# A nanobody loop against an isomerase helix

The target is 5-carboxymethyl-2-hydroxymuconate isomerase from Burkholderiales. Its site is a helical surface where charged and nonpolar side chains lie close together.

Target sequence: MPHFILHHSANLNELHVGRCLTAVNAALAASGHFEEIDIKSRAFQAEQFLVGVEARGRAFVAGTLSVLTGRSDDTRREMGAIALKALVSAIAPTSELHIQVSVEVVEIQRETYAKAVIAG

Starting nanobody: QVQLVESGGGLVQAGGSLRLSCAASGFTSSIAAMAWFRRAPGKEREFVAAINWRGGSTYYADSVKGRFTISRDHAKNTVSLQMNSLRPEDTAVYYCAAGRVWVTQPDYAIFYDYWGQGTRVTVSA

A model of the two together, with the target as the first chain:
């Protein structure tokens, strides 16, 4: 059900993407808002990127958490905070880069969401 | 390894003013955010105010806007809360908190890594 998509700039050589996804999924599972097995996450590196108009010293890590409709604004705000805290905690501090970290929570329409399970 | 010590609590009449102070010590170079939270008897802890330690931008709970002012002093490693027009419902233990990151929604306790022991404010009718 929830999908987490992480996009990050290519200049984060020390970023442990697997650690980021693990931290976010663990925090979301512990929140009680989701079934653990339903949390699906992935990451993409932006090979070409720009932050503002300067080419050096800037980076981003941008998460998008997709959830079904039916939750309150307060609940979605909390989900974003939980995911952001987990993501920030998984990113090593650095003095060499200004890193912007964000999480956006977006809604997927329940009525048009189709899912199947293929058991092995 | 950041230690926070609040001071300035006490008894005050409704309509009065009080100024709280919080002194930070230890690895204070890691601090990016400071905030005040409060807990009234029998109630959940609630957010009061936060300040971006470096940039100085501020964020307030709706219930205290216009009455409370958060400020910082880099030289003394302190954050202060000026509380004006106090009401009986402001009665609580006030906690200083510090976080290692500044976030755009700073009203969640999860973003604060260090906490003081609290100082009691009582507002009499």
């Amino acid at each position: 059900m929830p999908h987490f998509i992480l996009h990050h700039s290519a200049n984060l050589n020390e970023l442990h993407v697997g650690r980021c996804l693990t931290a976010v999924n663990a925090a979301l599972a512990a929140s009680g808002h989701f079934e653990e097995i339903d949390i699906k996450s992935r990451a993409f590196q932006a090979e070409q990127f720009l932050v503002g108009v300067e080419a050096r010293g800037r980076a981003f890590v941008a998460g998008t958490l997709s959830v079904l409709t039916g939750r309150s604004d307060d609940t979605r705000r909390e989900m974003g905070a939980i995911a952001l805290k987990a993501l920030v905690s998984a990113i090593a501090p650095t003095s060499e880069l200004h890193i912007q970290v964000s999480v956006e929570v977006v809604e997927i329409q329940r009525e048009t969401y189709a899912k199947a399970v293929i058991a092995g | 390894q950041v230690q926070l010590v609040e001071s300035g609590g006490g008894l005050v009449q409704a309509g009065g003013s009080l100024r709280l102070s919080c002194a930070a010590s230890g690895f204070t170079s890691s601090i990016a955010a400071m905030a005040w939270f409060r807990r009234a008897p029998g109630k959940e802890r609630e957010f009061v105010a936060a300040i971006n330690w470096r940039g100085g931008s501020t964020y307030y709970a709706d219930s205290v806007k216009g009455r409370f002012t958060i400020s910082r002093d880099h030289a003394k490693n302190t954050v202060s809360l000026q509380m004006n027009s106090l009401r009986p419902e402001d009665t609580a233990v006030y906690y200083c908190a510090a976080g290692r990151v500044w976030v755009t929604q700073p009203d969640y306790a999860i973003f604060y890594d260090y906490w003081g022991q609290g100082t009691r404010v009582t507002v009499s009718a």

All structures and effects on binding here are computed predictions, not measurements. Numbering is sequential along each chain. Every residue named from 100 upward belongs to the binder's CDR3 loop, and every lower number to the target.

At the start, Asp107 forms a salt bridge with Arg77, and Asp113 with Lys85. Gln105 and Tyr108 hydrogen-bond to Arg77, while Val101, Ile110 and Phe111 rest along the helix. Arg100 sits near the like charge of Lys85. Each mutant is compared with its parent, the best design so far.

## The Arg77 end and the middle of the helix

How would Tyr108→Trp change the binder's engagement with the target?

Result: It weakens predicted engagement. Besides its hydrogen bond, Tyr108 lies against Arg77, Glu78 and Ala81. The mutant cannot be placed reliably on the target, perhaps because the larger indole ring fits this spot poorly.

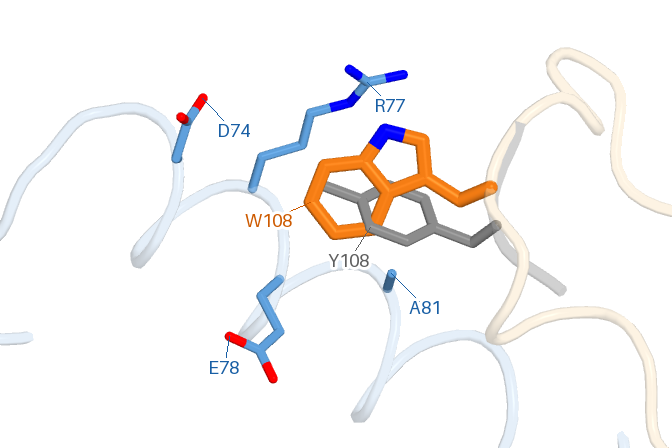
Tyr108→Trp is shown with the old side chain in gray, the new in orange, and target Asp74, Arg77, Glu78 and Ala81 in blue. Only one of the repeated predictions is pictured each time, with dashes for its possible hydrogen bonds; only those that persist from model to model count as bonds in the text.

With Asp107→Arg, does the binder become less sticky toward the target?

Result: Yes, it is predicted to be far less sticky. The carboxylate that pairs with Arg77 gives way to a positive charge, and no dependable binding arrangement emerges. Losing the salt bridge is the likely cost, possibly compounded by repulsion.

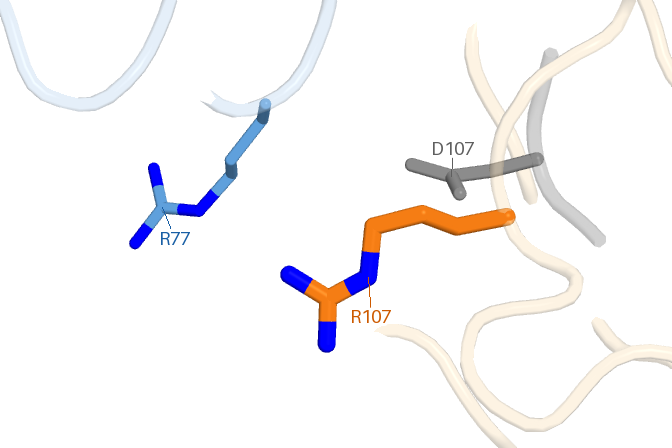
Asp107→Arg is shown beside target Arg77.

What's the verdict on Phe111→Trp?

Result: Unfavourable, with much weaker predicted binding. Phe111 covers Ala81, Leu84 and Lys85 in the middle of the site. The mutant's contacts are uncertain, but since tryptophan is also aromatic, size or shape probably matters here.

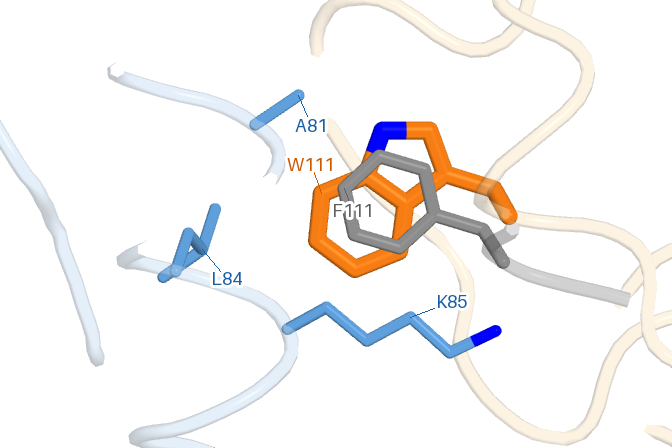
Phe111→Trp is shown with target Ala81, Leu84 and Lys85.

How would Phe111→Leu change engagement?

Result: It greatly weakens modelled engagement, leaving the binder's position unclear. Leucine is nonpolar but lacks the broad, flat ring. With both a larger and a smaller replacement losing, this patch seems to suit phenylalanine's particular shape.

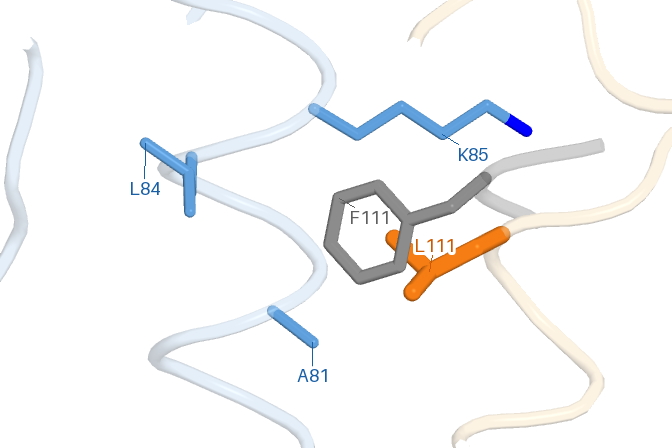
Phe111→Leu appears against target Ala81, Leu84 and Lys85.

## Around Lys85 and Arg77

With Val103→Tyr and Asp113→Trp together, does the binder become less sticky?

Result: Yes, far less sticky in the prediction. In the parent, Val103 only grazes Leu84, while Asp113 pairs with Lys85. The mutant adds bulk, removes that charge and has no trustworthy placement. Either edit could be responsible.

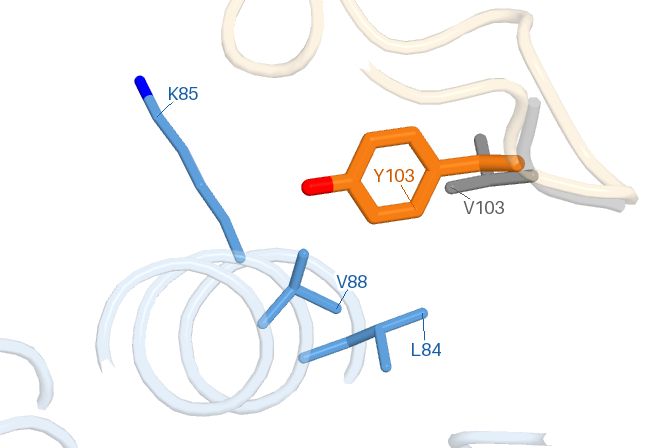
Val103→Tyr is shown near target Leu84, Lys85 and Val88.

What's the verdict on Asp107→Gly?

Result: Unfavourable, with far weaker computed binding and no well-defined complex. Glycine removes the bridge to Arg77 without introducing a positive charge. Taken with the arginine mutant, this suggests that the acid itself matters, though glycine may also loosen the loop.

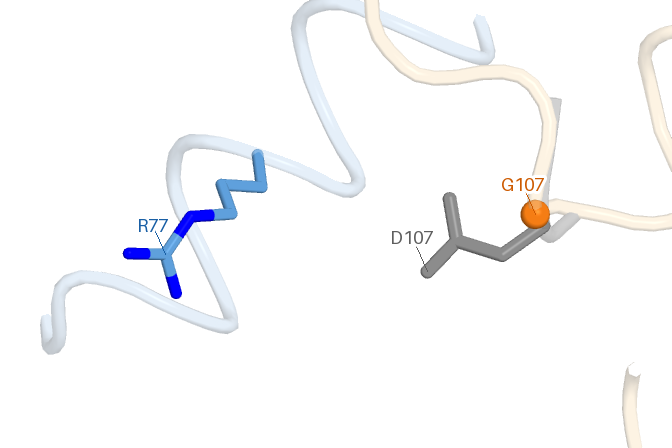
Asp107→Gly appears next to target Arg77.

How would Tyr108→Ile change engagement?

Result: It strengthens predicted engagement, and this mutant becomes the parent. Ile108 still meets Arg77 and Ala81, but gives up the Glu78 contact and the hydrogen bond to Arg77. Gln105 loses its hydrogen bond too. These losses do not explain the gain. Possibly a nonpolar side chain better suits alanine's methyl group and arginine's hydrocarbon stem.

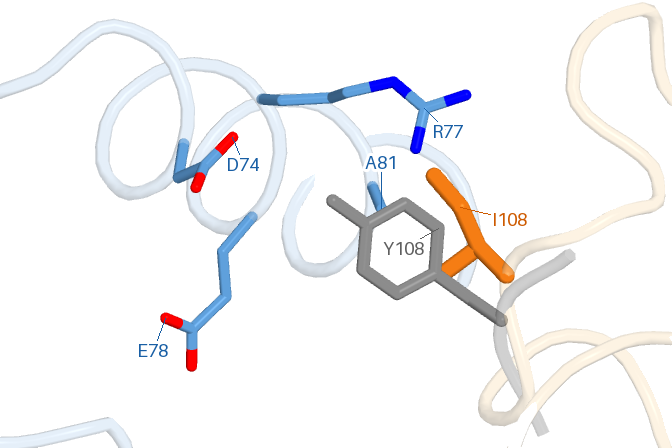
Tyr108→Ile is shown with target Asp74, Arg77, Glu78 and Ala81.

## From Val88 back to Ala81

With Val101→Tyr and Phe111→Glu, does the binder become less sticky?

Result: Yes, it is expected to be far less sticky. The parent's Val101 touches Val88, and Phe111 covers the central patch. Where the mutant sits is uncertain. Burying a carboxylate against Ala81 and Leu84 would plausibly be costly, but the two edits cannot be separated.

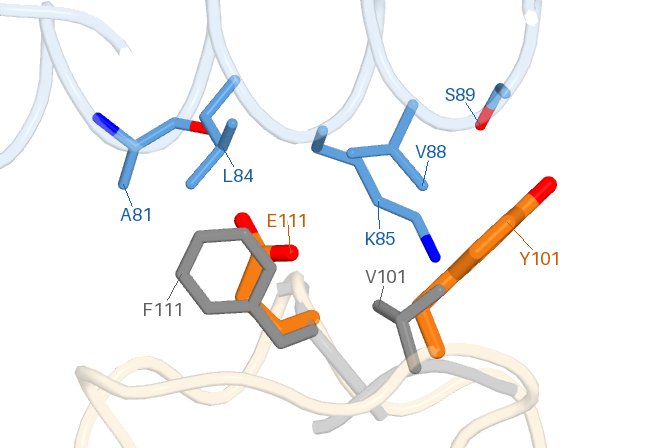
Val101→Tyr and Phe111→Glu are laid onto the parent's pose, with target Ala81, Leu84, Lys85, Val88 and Ser89.

What's the verdict on Val101→Asn with Ile108→Phe?

Result: Favourable: predicted binding improves, and both edits pass into the parent. Asn101 touches Val88 as valine does. Phe108 keeps the Arg77 and Ala81 contacts and regains Glu78, offering tyrosine's ring without its hydroxyl. That wider coverage may help, although neither edit can be credited alone.

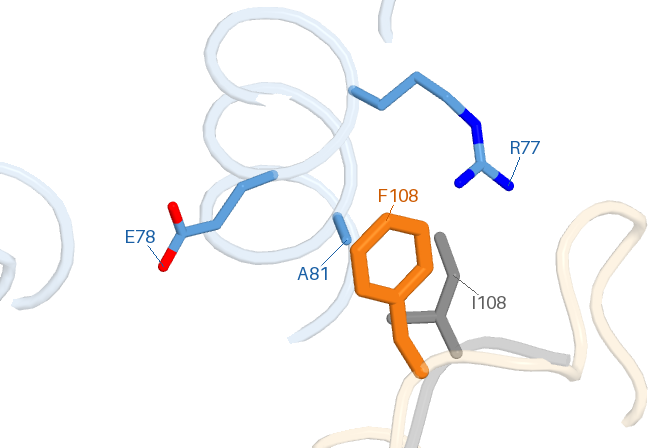
Ile108→Phe is shown against target Arg77, Glu78 and Ala81.

How would Phe111→Leu change engagement in this new parent?

Result: It again greatly weakens predicted engagement. Leu111 reaches Ala81 but no longer Leu84 or Lys85, and neighbouring Ile110 also comes away from Lys85. Val103 now settles against Leu84, and Gln105 recovers its hydrogen bond to Arg77, but these gains apparently cannot replace the ring's coverage.

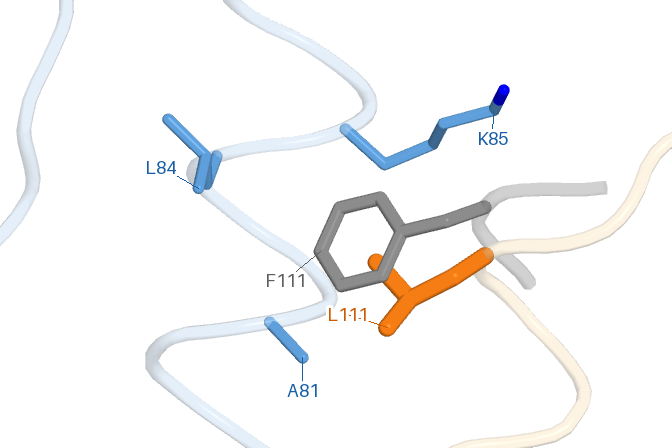
Phe111→Leu is shown with target Ala81, Leu84 and Lys85.

## The surface around Glu78 and Ala81

With Phe108→Arg, does the binder become less sticky?

Result: Yes, far less sticky by prediction. The ring lying across Arg77, Glu78 and Ala81 becomes a flexible, charged chain, and no reliable complex is found. Glu78 might seem a partner for arginine, but repulsion from Arg77 and the loss of nonpolar surface may count for more.

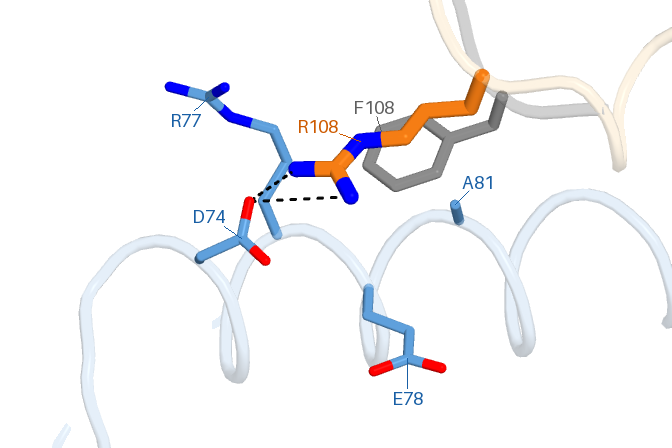
Phe108→Arg appears among target Asp74, Arg77, Glu78 and Ala81.

What's the verdict on Phe108→Asn with Phe111→Glu?

Result: Unfavourable, with much weaker modelled binding and an uncertain placement. Both rings flanking Ala81 give way to polar groups, which probably strips the interface of its nonpolar centre. Each edit's share is unknown.

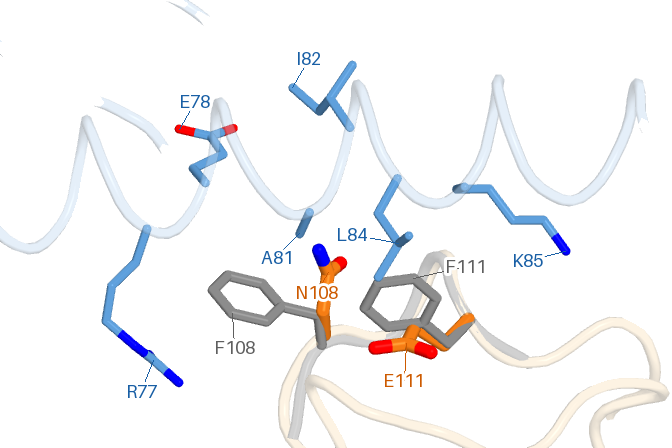
Phe108→Asn and Phe111→Glu are laid onto the parent's pose, with target Arg77, Glu78, Ala81, Ile82, Leu84 and Lys85.

How would Phe108→His with Phe111→Leu change engagement?

Result: It sharply weakens predicted engagement, and the new contacts cannot be read with confidence. Histidine offers Arg77 and Ala81 a smaller, more polar ring. However, Phe111→Leu alone already causes a large loss in this parent, so we learn little about histidine.

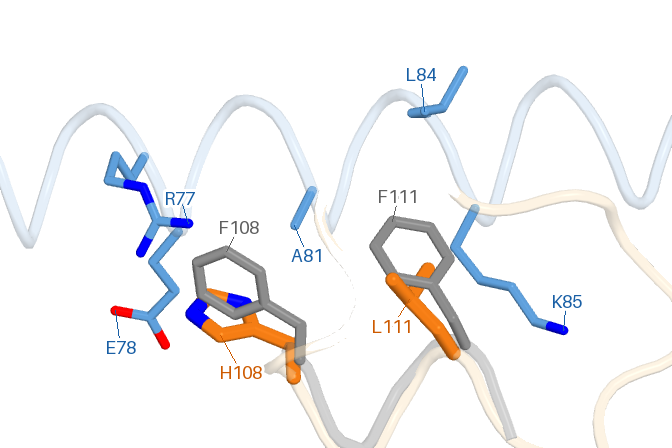
Phe108→His and Phe111→Leu are laid onto the parent's pose, with target Arg77, Glu78, Ala81, Leu84 and Lys85.

## The rim of the interface

With Trp102→Arg and Gln105→Gly, does the binder become less sticky?

Result: Yes, it is computed to be far less sticky, with no settled position on the target. In the parent, Trp102 has no consistent target contact and Gln105 merely brushes Arg77, so contacts do not explain the loss. One or both residues may support the loop's shape.

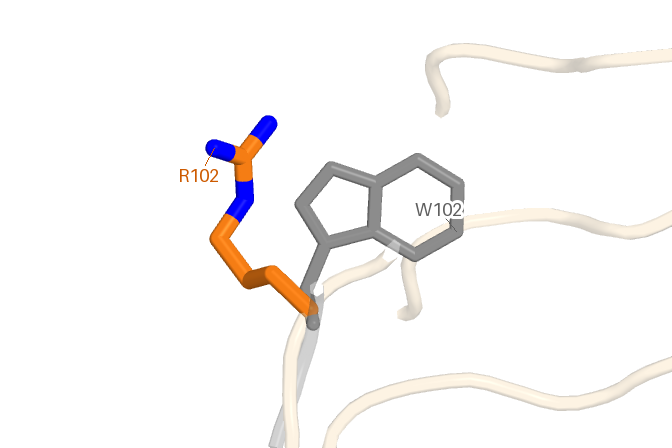
Trp102→Arg is laid onto the parent's pose, with no target residue near enough to draw.

What's the verdict on Ile110→Glu?

Result: Unfavourable, with far weaker predicted binding. The parent's Ile110 nestles against Ile82 and Lys85. Glutamate could in principle pair with the lysine, yet no convincing arrangement appears. This position probably needs a nonpolar partner for Ile82 and the lysine's hydrocarbon stem.

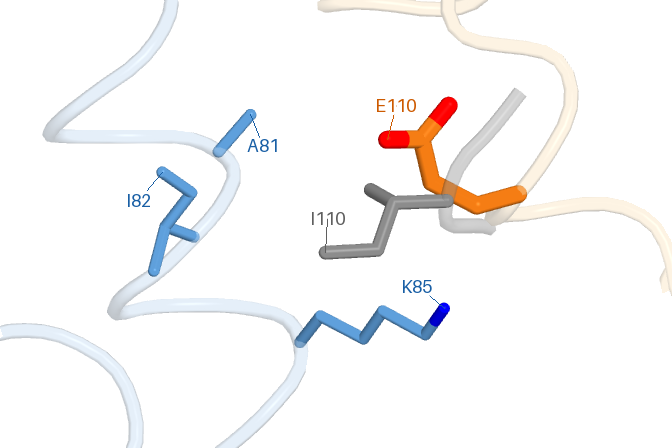
Ile110→Glu is shown with target Ala81, Ile82 and Lys85.

How would Asn101→Trp change engagement?

Result: It strengthens predicted engagement, and the edit is kept. Asn101 touches only Val88, whereas Trp101 spreads over Lys85, Val88 and Ser89. Ile110 also gains a backbone hydrogen bond to Lys85. This end of the site seems to have room for a broad ring.

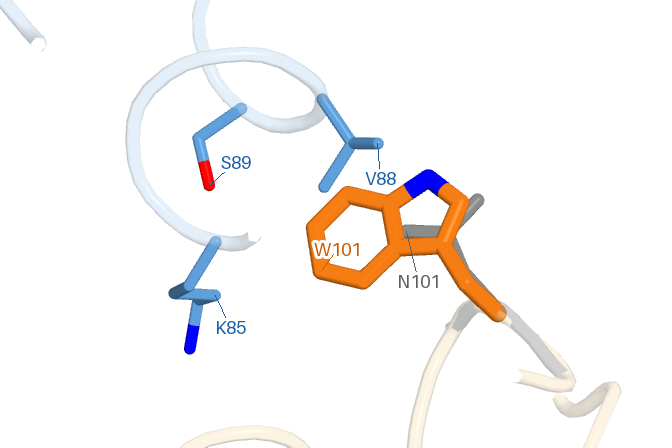
Asn101→Trp appears against target Lys85, Val88 and Ser89.

## The whole interface

The best design carries Val101→Trp and Tyr108→Phe relative to the starting nanobody, and its predicted binding is far better, with a confidently modelled interface.

Final sequence: QVQLVESGGGLVQAGGSLRLSCAASGFTSSIAAMAWFRRAPGKEREFVAAINWRGGSTYYADSVKGRFTISRDHAKNTVSLQMNSLRPEDTAVYYCAAGRWWVTQPDFAIFYDYWGQGTRVTVSA

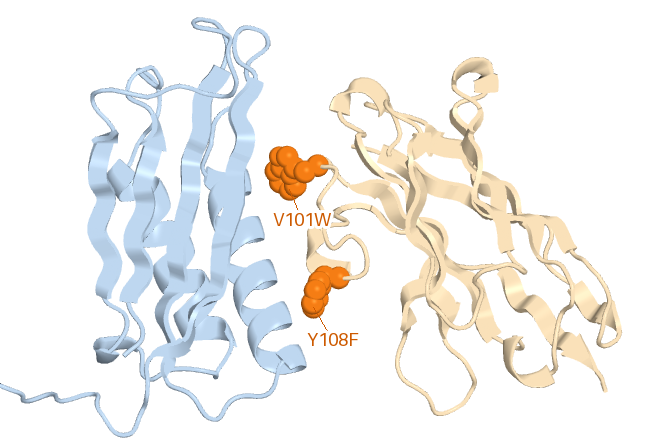
The final complex shows the target in pale blue and the binder in pale orange, with the changed side chains, Trp101 and Phe108, as orange spheres.

So what does this target want from a binder? The predictions favour a nonpolar centre flanked by acids. Phe111 covers Ala81, Leu84 and Lys85, with Ile110 beside it against Ala81, Ile82 and Lys85. Position 108 does best with a moderately sized nonpolar side chain such as isoleucine or phenylalanine, while position 101 benefits from tryptophan over Val88. Asp107 pairs with Arg77 and Asp113 with Lys85, although only Asp107 is tested on its own.

The predictions argue against removing the acid at 107, putting arginine or tryptophan at 108, placing glutamate at 110, or exchanging Phe111 even for another hydrophobic residue such as leucine or tryptophan. They also counsel care with Trp102 and Gln105, since loop residues with little target contact may still matter.